# Substitutions in a nanobody against a Bacillota helix-turn-helix protein

Target: MTAKHPMIPFPVIVKASDGDIEAINRIVRHYSGFITSRSIRPMKDEYGNTHMVVDETLRRRMETRLIAKILSFEIREPN

Starting nanobody: EVQLLESGGGEVQPGGSLRLSCAASGFTVSKYVMSWYRQAPGKQREWVSVIVDDRYILYAESVKGRFTISRDNAKNTLYLQMSSLRAEDTAVYYCAKRSGSGSFSDSGPRYYWGQGTLVTVKP

Folding the sequences together gives this model.
């Protein structure tokens, strides 16, 4: 199986870190397949059957953390 | 030239509400990450909230559930709706825009700031 991992151009990374929303969205799209694949969990239904489903809460959390890292925000919890 | 003008601050009782506004000129708010910060007397400026777009909004834990960031693109204005205000929310509130160029290519400030608007929560 051949996997392709295209790099995000450095100028896009710089623009995104500087708060350019179009550049941020391009980075989020680039990682969306990876994030979704890492958000799939086995879930049992009421009959005991296992289904592979996307955990939307986890997916949203991973996207939010990606954006926080792009912006270099340190999300600090109150002491 | 980037300019940010905050307004809407004032004195309020605990549990009260205020809406802060940040009128922006020199750029389009919908194209850039916008933030609110605050600085209490004798303390360092701290982050309050950031809006990337309507899907990606973050809050400091201390204000989550009480504050709402939003924007009106037609008015080129950023808002902070504050509710359930507490004494520890007393601060000067600043609207902020990321500079638009990275630190490698620009010797200017990393953020553009307004002059701030004072919020005082009294007992």
């Amino acid at each position: 199986m051949t996997a392709k991992h295209p790099m995000i151009p450095f100028p896009v990374i710089v623009k995104a870190s500087d708060g350019d929303i179009e550049a941020i969205n391009r980075i989020v799209r680039h990682y969306s397949g990876f994030i979704t694949s890492r958000s799939i969990r086995p879930m049992k239904d009421e009959y005991g059957n296992t289904h592979m489903v996307v955990d939307e809460t986890l997916r949203r959390r991973m996207e939010t953390r990606l954006i926080a890292k792009i912006l270099s925000f340190e999300i600090r919890e109150p002491n | 030239e980037v300019q940010l003008l905050e307004s809407g601050g004032g004195e309020v009782q605990p549990g009260g509400s205020l809406r802060l506004s940040c009128a922006a000129s020199g750029f389009t708010v919908s194209k850039y990450v916008m933030s609110w910060y605050r600085q209490a007397p004798g303390k360092q400026r701290e982050w309050v909230s950031v809006i990337v777009d309507d899907r990606y909004i973050l809050y400091a834990e201390s204000v989550k559930g009480r504050f709402t960031i939003s924007r009106d693109n037609a008015k080129n204005t950023l808002y902070l709706q504050m509710s359930s205000l507490r004494a520890e929310d007393t601060a000067v509130y600043y609207c902020a825009k990321r500079s638009g160029s990275g630190s490698f290519s620009d010797s200017g400030p990393r953020y553009y700031w307004g002059q701030g608007t004072l919020v005082t929560v009294k007992p």

The target is a helix-turn-helix conjugative transposon-like domain-containing protein from Bacillota, or one domain of it. All structures and outcomes here are computed, and none has been tested experimentally. Numbering runs sequentially along each chain, not by an antibody scheme, and residues are the nanobody's unless assigned to the target.

The site spans target Val14 to Ile24, a helical stretch from Arg60 to Phe73, and the tail around Pro78. At the start, Lys31 and Val33 in CDR1 form backbone hydrogen bonds with target Ile21 and Gly19, respectively. CDR2 lies against target Ile24, Glu63, Thr64 and Ile67, while CDR3 reaches target Ser17 to Gly19 and Leu71.

## R98Y/G100F

Q: What does R98Y/G100F do in CDR3?

A: It is predicted to be deleterious. Arg98 originally hydrogen bonds to the backbone of target Ser17 and Leu71 and rests against target Asp18 and Gly19, while Gly100 grazes that aspartate. The mutant cannot be placed reliably. Tyrosine probably cannot reproduce arginine's bonds, though Phe100 may also contribute.

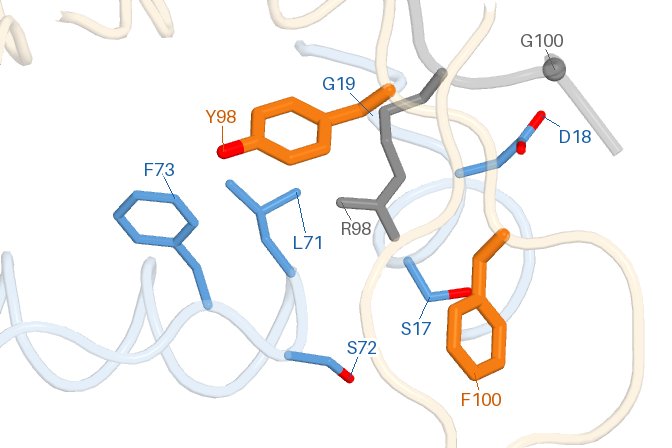
R98Y/G100F near target Ser17, Asp18 and Leu71, with old side chains gray, new ones orange and target residues blue. Dashes in these pictures mark polar contacts in a single prediction; the text counts only contacts that most of the models share.

## R55G/R98K

Q: How does R55G/R98K compare with the start?

A: Predicted binding is weaker, with no dependable pose. Arg55 only brushes target Asn25 and Arg60. Lysine keeps the charge at 98 but lacks arginine's branched hydrogen-bonding tip, so charge alone may be insufficient, although the substitutions cannot be separated.

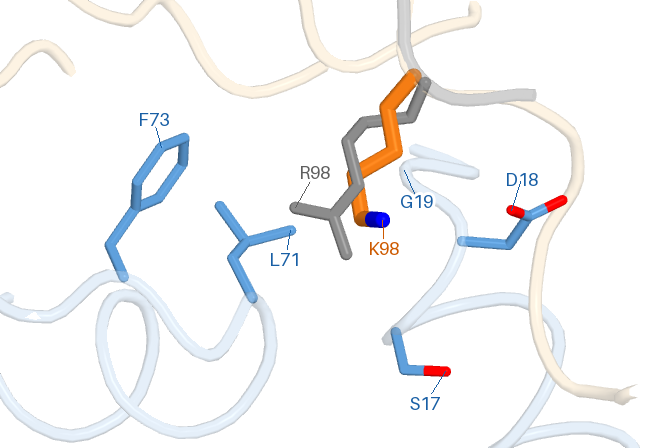
R98K laid onto the earlier pose, near target Ser17, Asp18 and Leu71.

## S30M/Y56D/L58W/S101V

Q: What follows from S30M/Y56D/L58W/S101V?

A: The set is predicted to be deleterious, and its contacts are uncertain. Beforehand, Tyr56 hydrogen bonds to target Glu63 and leans on target Ile67, Leu58 meets target Thr64, and both serines are peripheral. Aspartate might repel that glutamate, and tryptophan might crowd the helix.

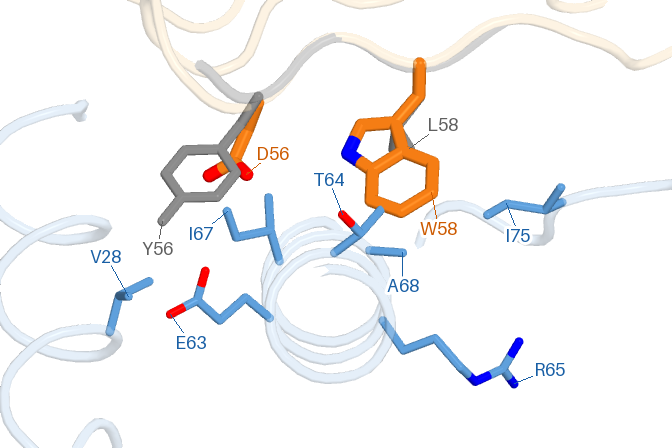
Y56D/L58W laid onto the earlier pose, near target Glu63, Thr64 and Ile67.

## L58S/R98L/G100N/G102N

Q: How does L58S/R98L/G100N/G102N fare?

A: Predicted binding weakens, and no reliable arrangement emerges. Leucine cannot supply Arg98's side-chain bonds to the target backbone, and serine offers target Thr64 less surface than Leu58. Either could matter, as could replacing the flexible glycines beside target Asp18.

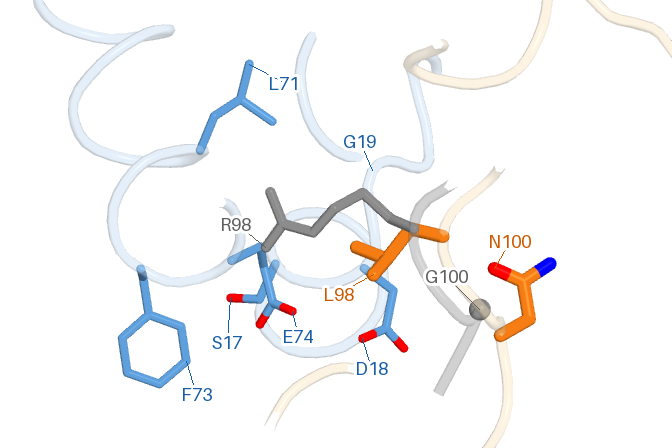
R98L/G100N beside target Ser17, Asp18 and Leu71.

## F104R

Q: What is the effect of F104R?

A: It is predicted to be neutral. Phe104 has no consistent partner, whereas Arg104 lies against target Val14. That added contact brings no evident advantage, so the start remains the best design so far.

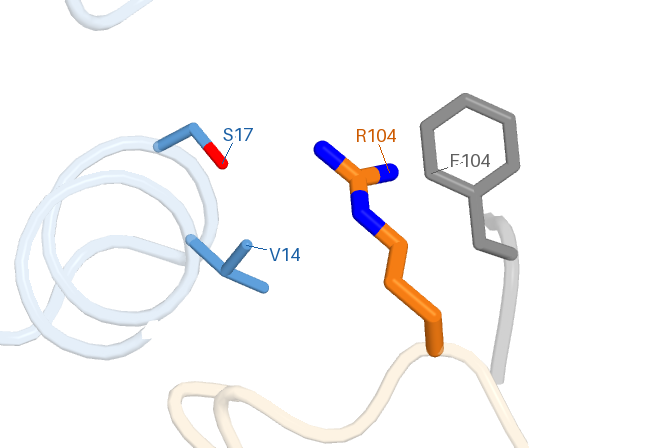
F104R with target Val14 and Ser17.

## K31V/R55N/G100D/G102I

Q: What happens with K31V/R55N/G100D/G102I?

A: Predicted binding is weaker, and the mutant's placement is unresolved. Lys31 bonds to target Ile21 through its backbone, which valine could also do, and the other original residues make only glancing contact. Asp100 may be unfavorable beside the like charge of target Asp18, but it is not tested alone.

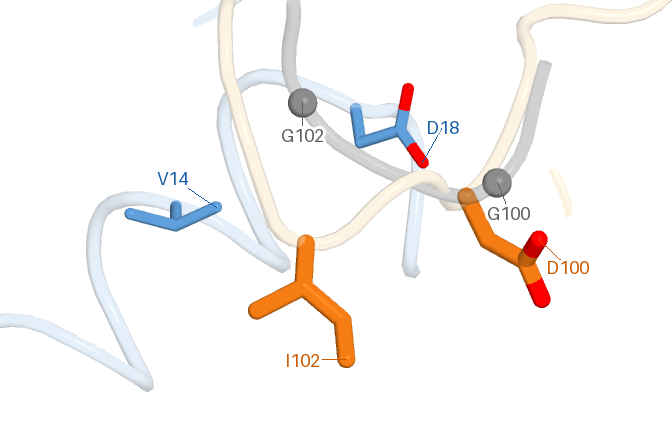
G100D/G102I laid onto the earlier pose, near target Val14 and Asp18.

## R98M/G102I

Q: What does R98M/G102I do?

A: The pair is predicted to be deleterious, leaving no trustworthy pose. Methionine is long and flexible but cannot donate Arg98's hydrogen bonds to target Ser17 and Leu71. Isoleucine also adds bulk where Gly102 skims target Val14 and Asp18, so either substitution could be responsible.

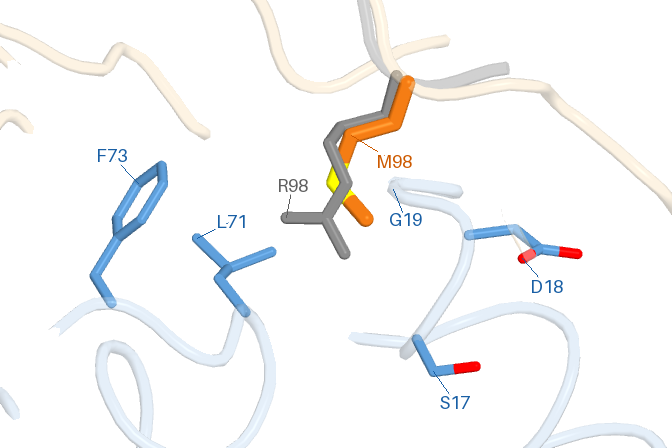
R98M near target Ser17, Gly19 and Leu71.

## V52M/D53N/R98E/G100Y

Q: How does the nanobody respond to V52M/D53N/R98E/G100Y?

A: Its predicted binding is weaker, and the new contacts cannot be assigned. Val52 originally sits against target Ile24, while Asp53 and Gly100 are marginal. Glu98 reverses the charge beside target Asp18 and removes arginine's hydrogen-bond donors, one plausible cause among several.

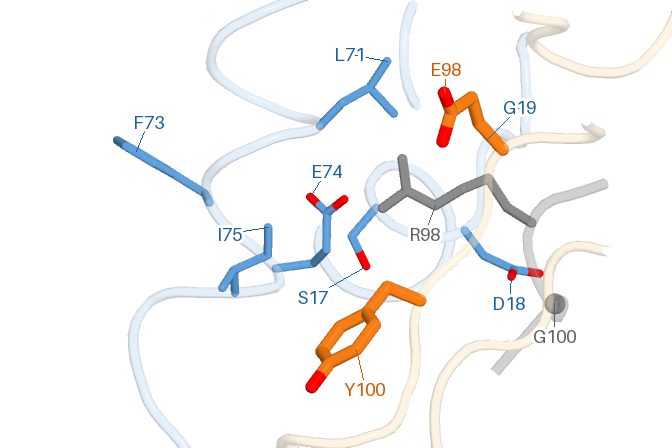
R98E/G100Y near target Ser17, Asp18 and Leu71.

## Y32S/Y56I/G100N/S101Y

Q: What comes of Y32S/Y56I/G100N/S101Y?

A: It is predicted to be deleterious, with no settled pose. Of the replaced residues, only Tyr56 makes substantial contact, with target Glu63 and Ile67. Isoleucine is hydrophobic but cannot hydrogen bond to the glutamate, which may be part of the cost.

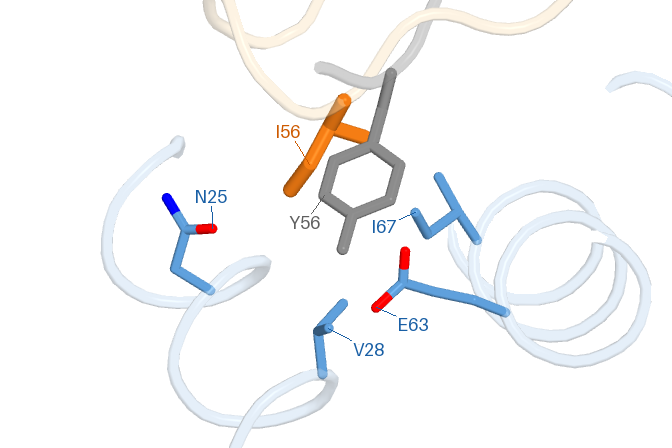
Y56I with target Glu63 and Ile67.

## Y111F

Q: What does removing a hydroxyl through Y111F do?

A: It is predicted to be beneficial, giving a new best design so far. Tyr111 has no lasting contact, and Phe111 only brushes target Glu74. Elsewhere, Tyr32 settles against target Asp20. The local contacts explain little, so the benefit may be indirect.

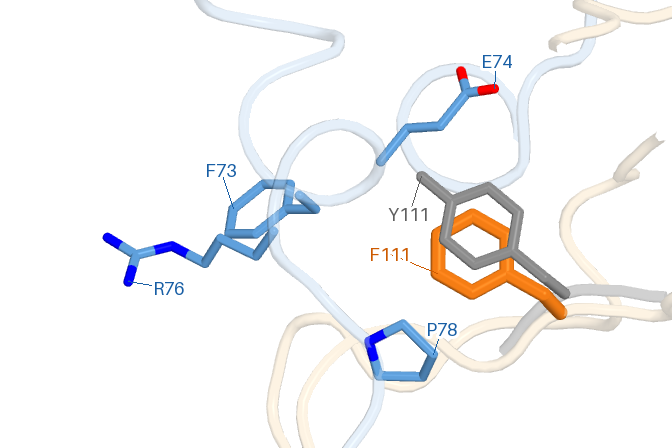
Y111F near target Phe73, Glu74 and Pro78.

## V33A/R98L/S103E/F104R

Q: With Y111F carried forward, how does V33A/R98L/S103E/F104R fare?

A: Predicted binding is weaker. Ala33 keeps the backbone bond to target Gly19 but no longer reaches target Leu71. Leu98 lies against target Asp18, Gly19 and Glu74 without arginine's hydrogen bonds, and Tyr32 loses its packing against target Asp20. Glu103 stays peripheral. New backbone bonds from Gly100 and Gly102 to target Asp18, and a switch at 104 from target Phe10 to Val14, apparently do not compensate.

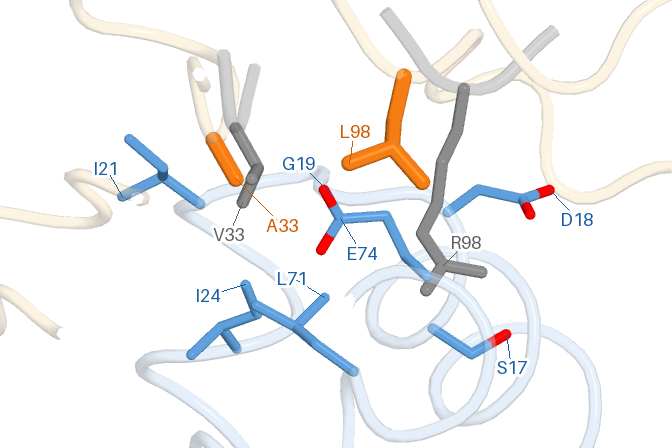
V33A/R98L near target Asp18, Gly19 and Leu71.

## G100P/S103D

Q: What is the effect of G100P/S103D?

A: Predicted binding is stronger, and both substitutions join Y111F. Pro100 grazes target Asp18 as glycine does, while Asp103 gives up serine's faint contact with target Ser17. Ser101 gains a hydrogen bond to target Asp18, although Arg55 loses one to target Asn25. Proline's rigid ring may help position Ser101, but Asp103 could contribute too.

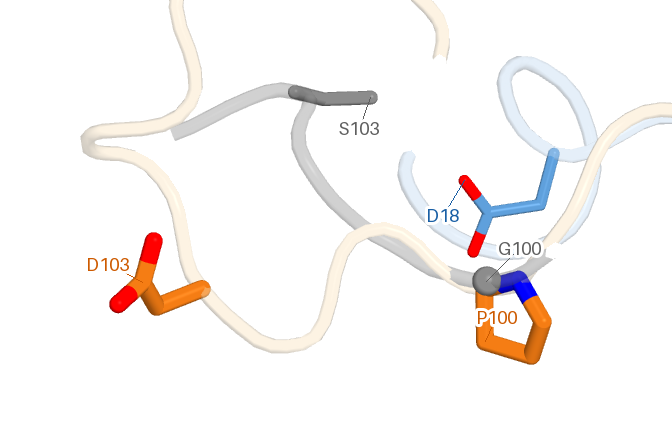
G100P/S103D near target Asp18, with the old binder laid onto the new pose.

## V52E

Q: How does V52E affect this new best design so far?

A: It is predicted to be strongly deleterious, and the nanobody can no longer be placed with confidence. Val52 makes a nonpolar contact with target Ile24. Burying a charged glutamate there probably costs hydration without supplying a polar partner.

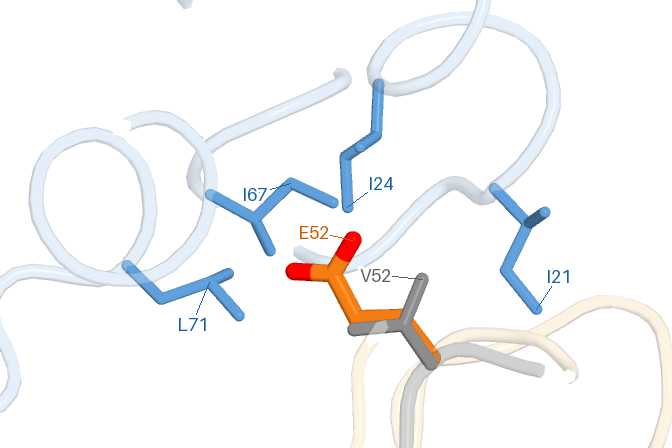
V52E laid onto the earlier pose, among target Ile21, Ile24, Ile67 and Leu71.

## P100I

Q: What does P100I do?

A: Predicted binding is far weaker. Both residues only skim target Asp18, but with isoleucine, neighboring Ser101 loses its hydrogen bond to that aspartate. This supports the inference that proline acts by shaping the loop.

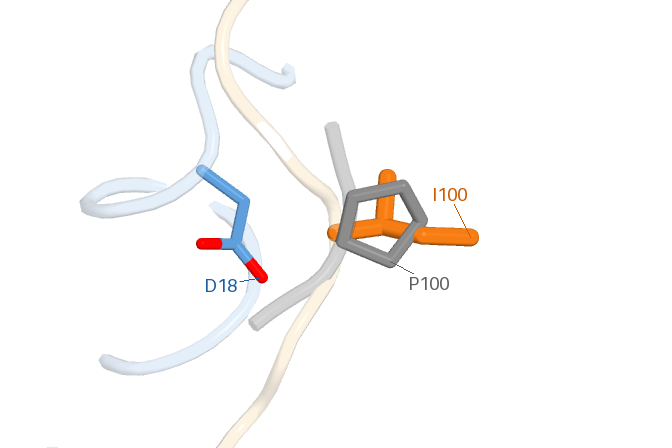
P100I beside target Asp18.

## Y32L/R55K/L58R/S101T

Q: What happens with Y32L/R55K/L58R/S101T?

A: The combination is predicted to be strongly deleterious, with no reliable pose. It alters Tyr32 against target Asp20, Leu58 against target Thr64, and Ser101, which bonds to target Asp18. Lys55 retains a positive charge at a position close to target Arg60. No single substitution can be blamed.

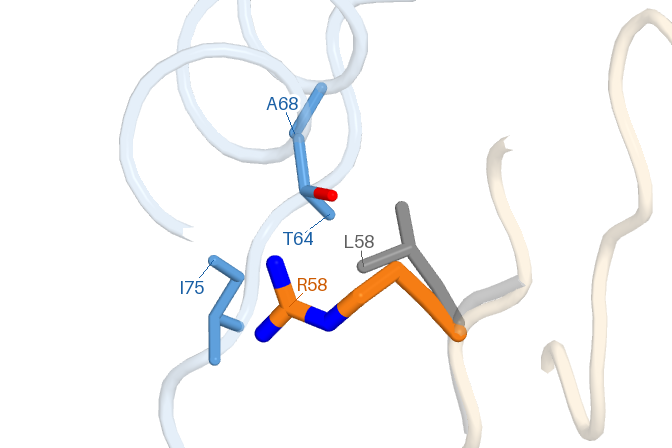
L58R laid onto the earlier pose, near target Thr64, Ala68 and Ile75.

## Y32R

Q: How does Y32R fare?

A: Predicted binding is weaker, so Tyr32 stays. Arg32 preserves tyrosine's packing against target Asp20, adds a salt bridge to it, and hydrogen bonds to the backbone of target Asp18. These gains leave the outcome unexplained: extra polar contacts do not guarantee a better design.

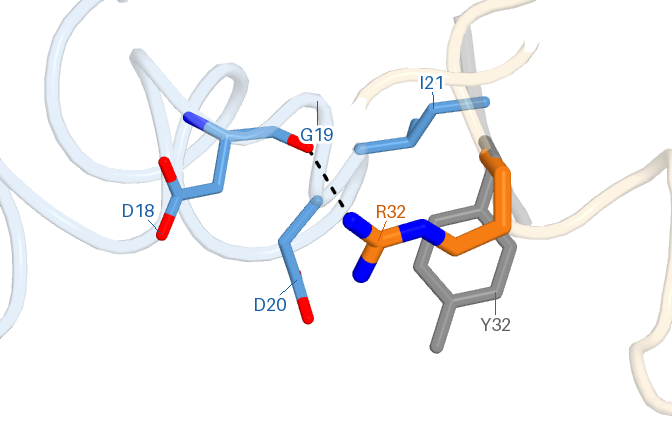
Y32R with target Asp18 and Asp20.

## V29F/Y56H/S99R/F104R

Q: What follows from V29F/Y56H/S99R/F104R?

A: It is predicted to be beneficial, and all four substitutions are kept. His56 retains the hydrogen bond to target Glu63 and contact with target Ile67, though it loses tyrosine's packing against the glutamate. Position 29 still lacks a steady partner, Arg99 grazes target Asp18 as serine does, and Arg104 loses phenylalanine's contact with target Phe10. Val52 shifts from target Ile24 to Ile21. The contacts do not reveal which substitution helps.

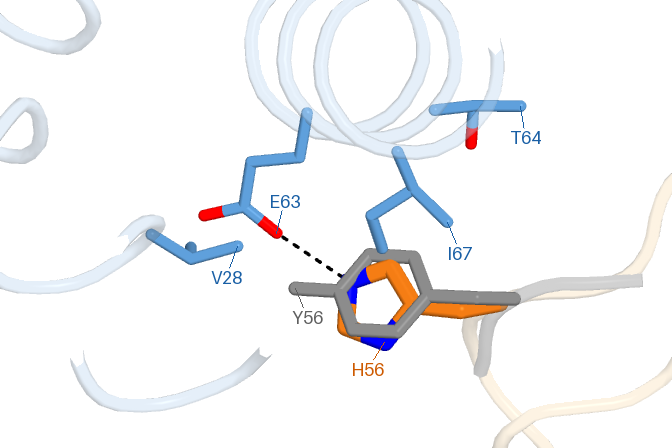
Y56H near target Glu63, Thr64 and Ile67.

## The resulting design

The best design overall carries V29F/Y56H/S99R/G100P/S103D/F104R/Y111F. Its predicted binding is far stronger than the start's, and its interface is modelled with moderate confidence.

Final nanobody: EVQLLESGGGEVQPGGSLRLSCAASGFTFSKYVMSWYRQAPGKQREWVSVIVDDRHILYAESVKGRFTISRDNAKNTLYLQMSSLRAEDTAVYYCAKRRPSGDRSDSGPRFYWGQGTLVTVKP

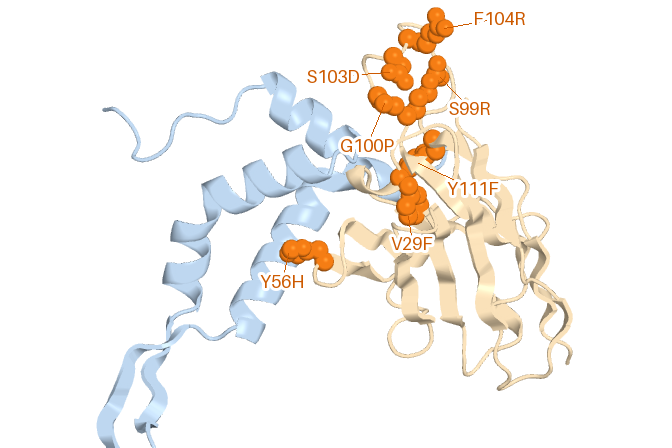
The final complex, with the target pale blue, the nanobody pale orange and side chains that differ from the start as orange spheres.

## What this target wants from a binder

The predictions favor hydrogen bonds to the target's Ser17 to Ile21 segment, supplied by the backbones of Lys31 and Val33, by Arg98 and by Ser101. Proline at 100 appears to support that serine. Every mutant replacing Arg98 fares worse, although each also carries other substitutions.

Around these bonds, the predictions favor nonpolar packing: Val33 on target Leu71, Val52 on target Ile21 or Ile24, and Leu58 on target Thr64 and Ala68. Aromatic rings complete the interface, with Tyr32 on target Asp20, and Tyr37 and Phe111 on target Pro78. Position 56 appears to suit a ring that can hydrogen bond to target Glu63, either tyrosine or histidine.

The clearest things to avoid, each tested alone, are glutamate at 52, isoleucine in place of Pro100, and arginine at 32, despite its modelled salt bridge.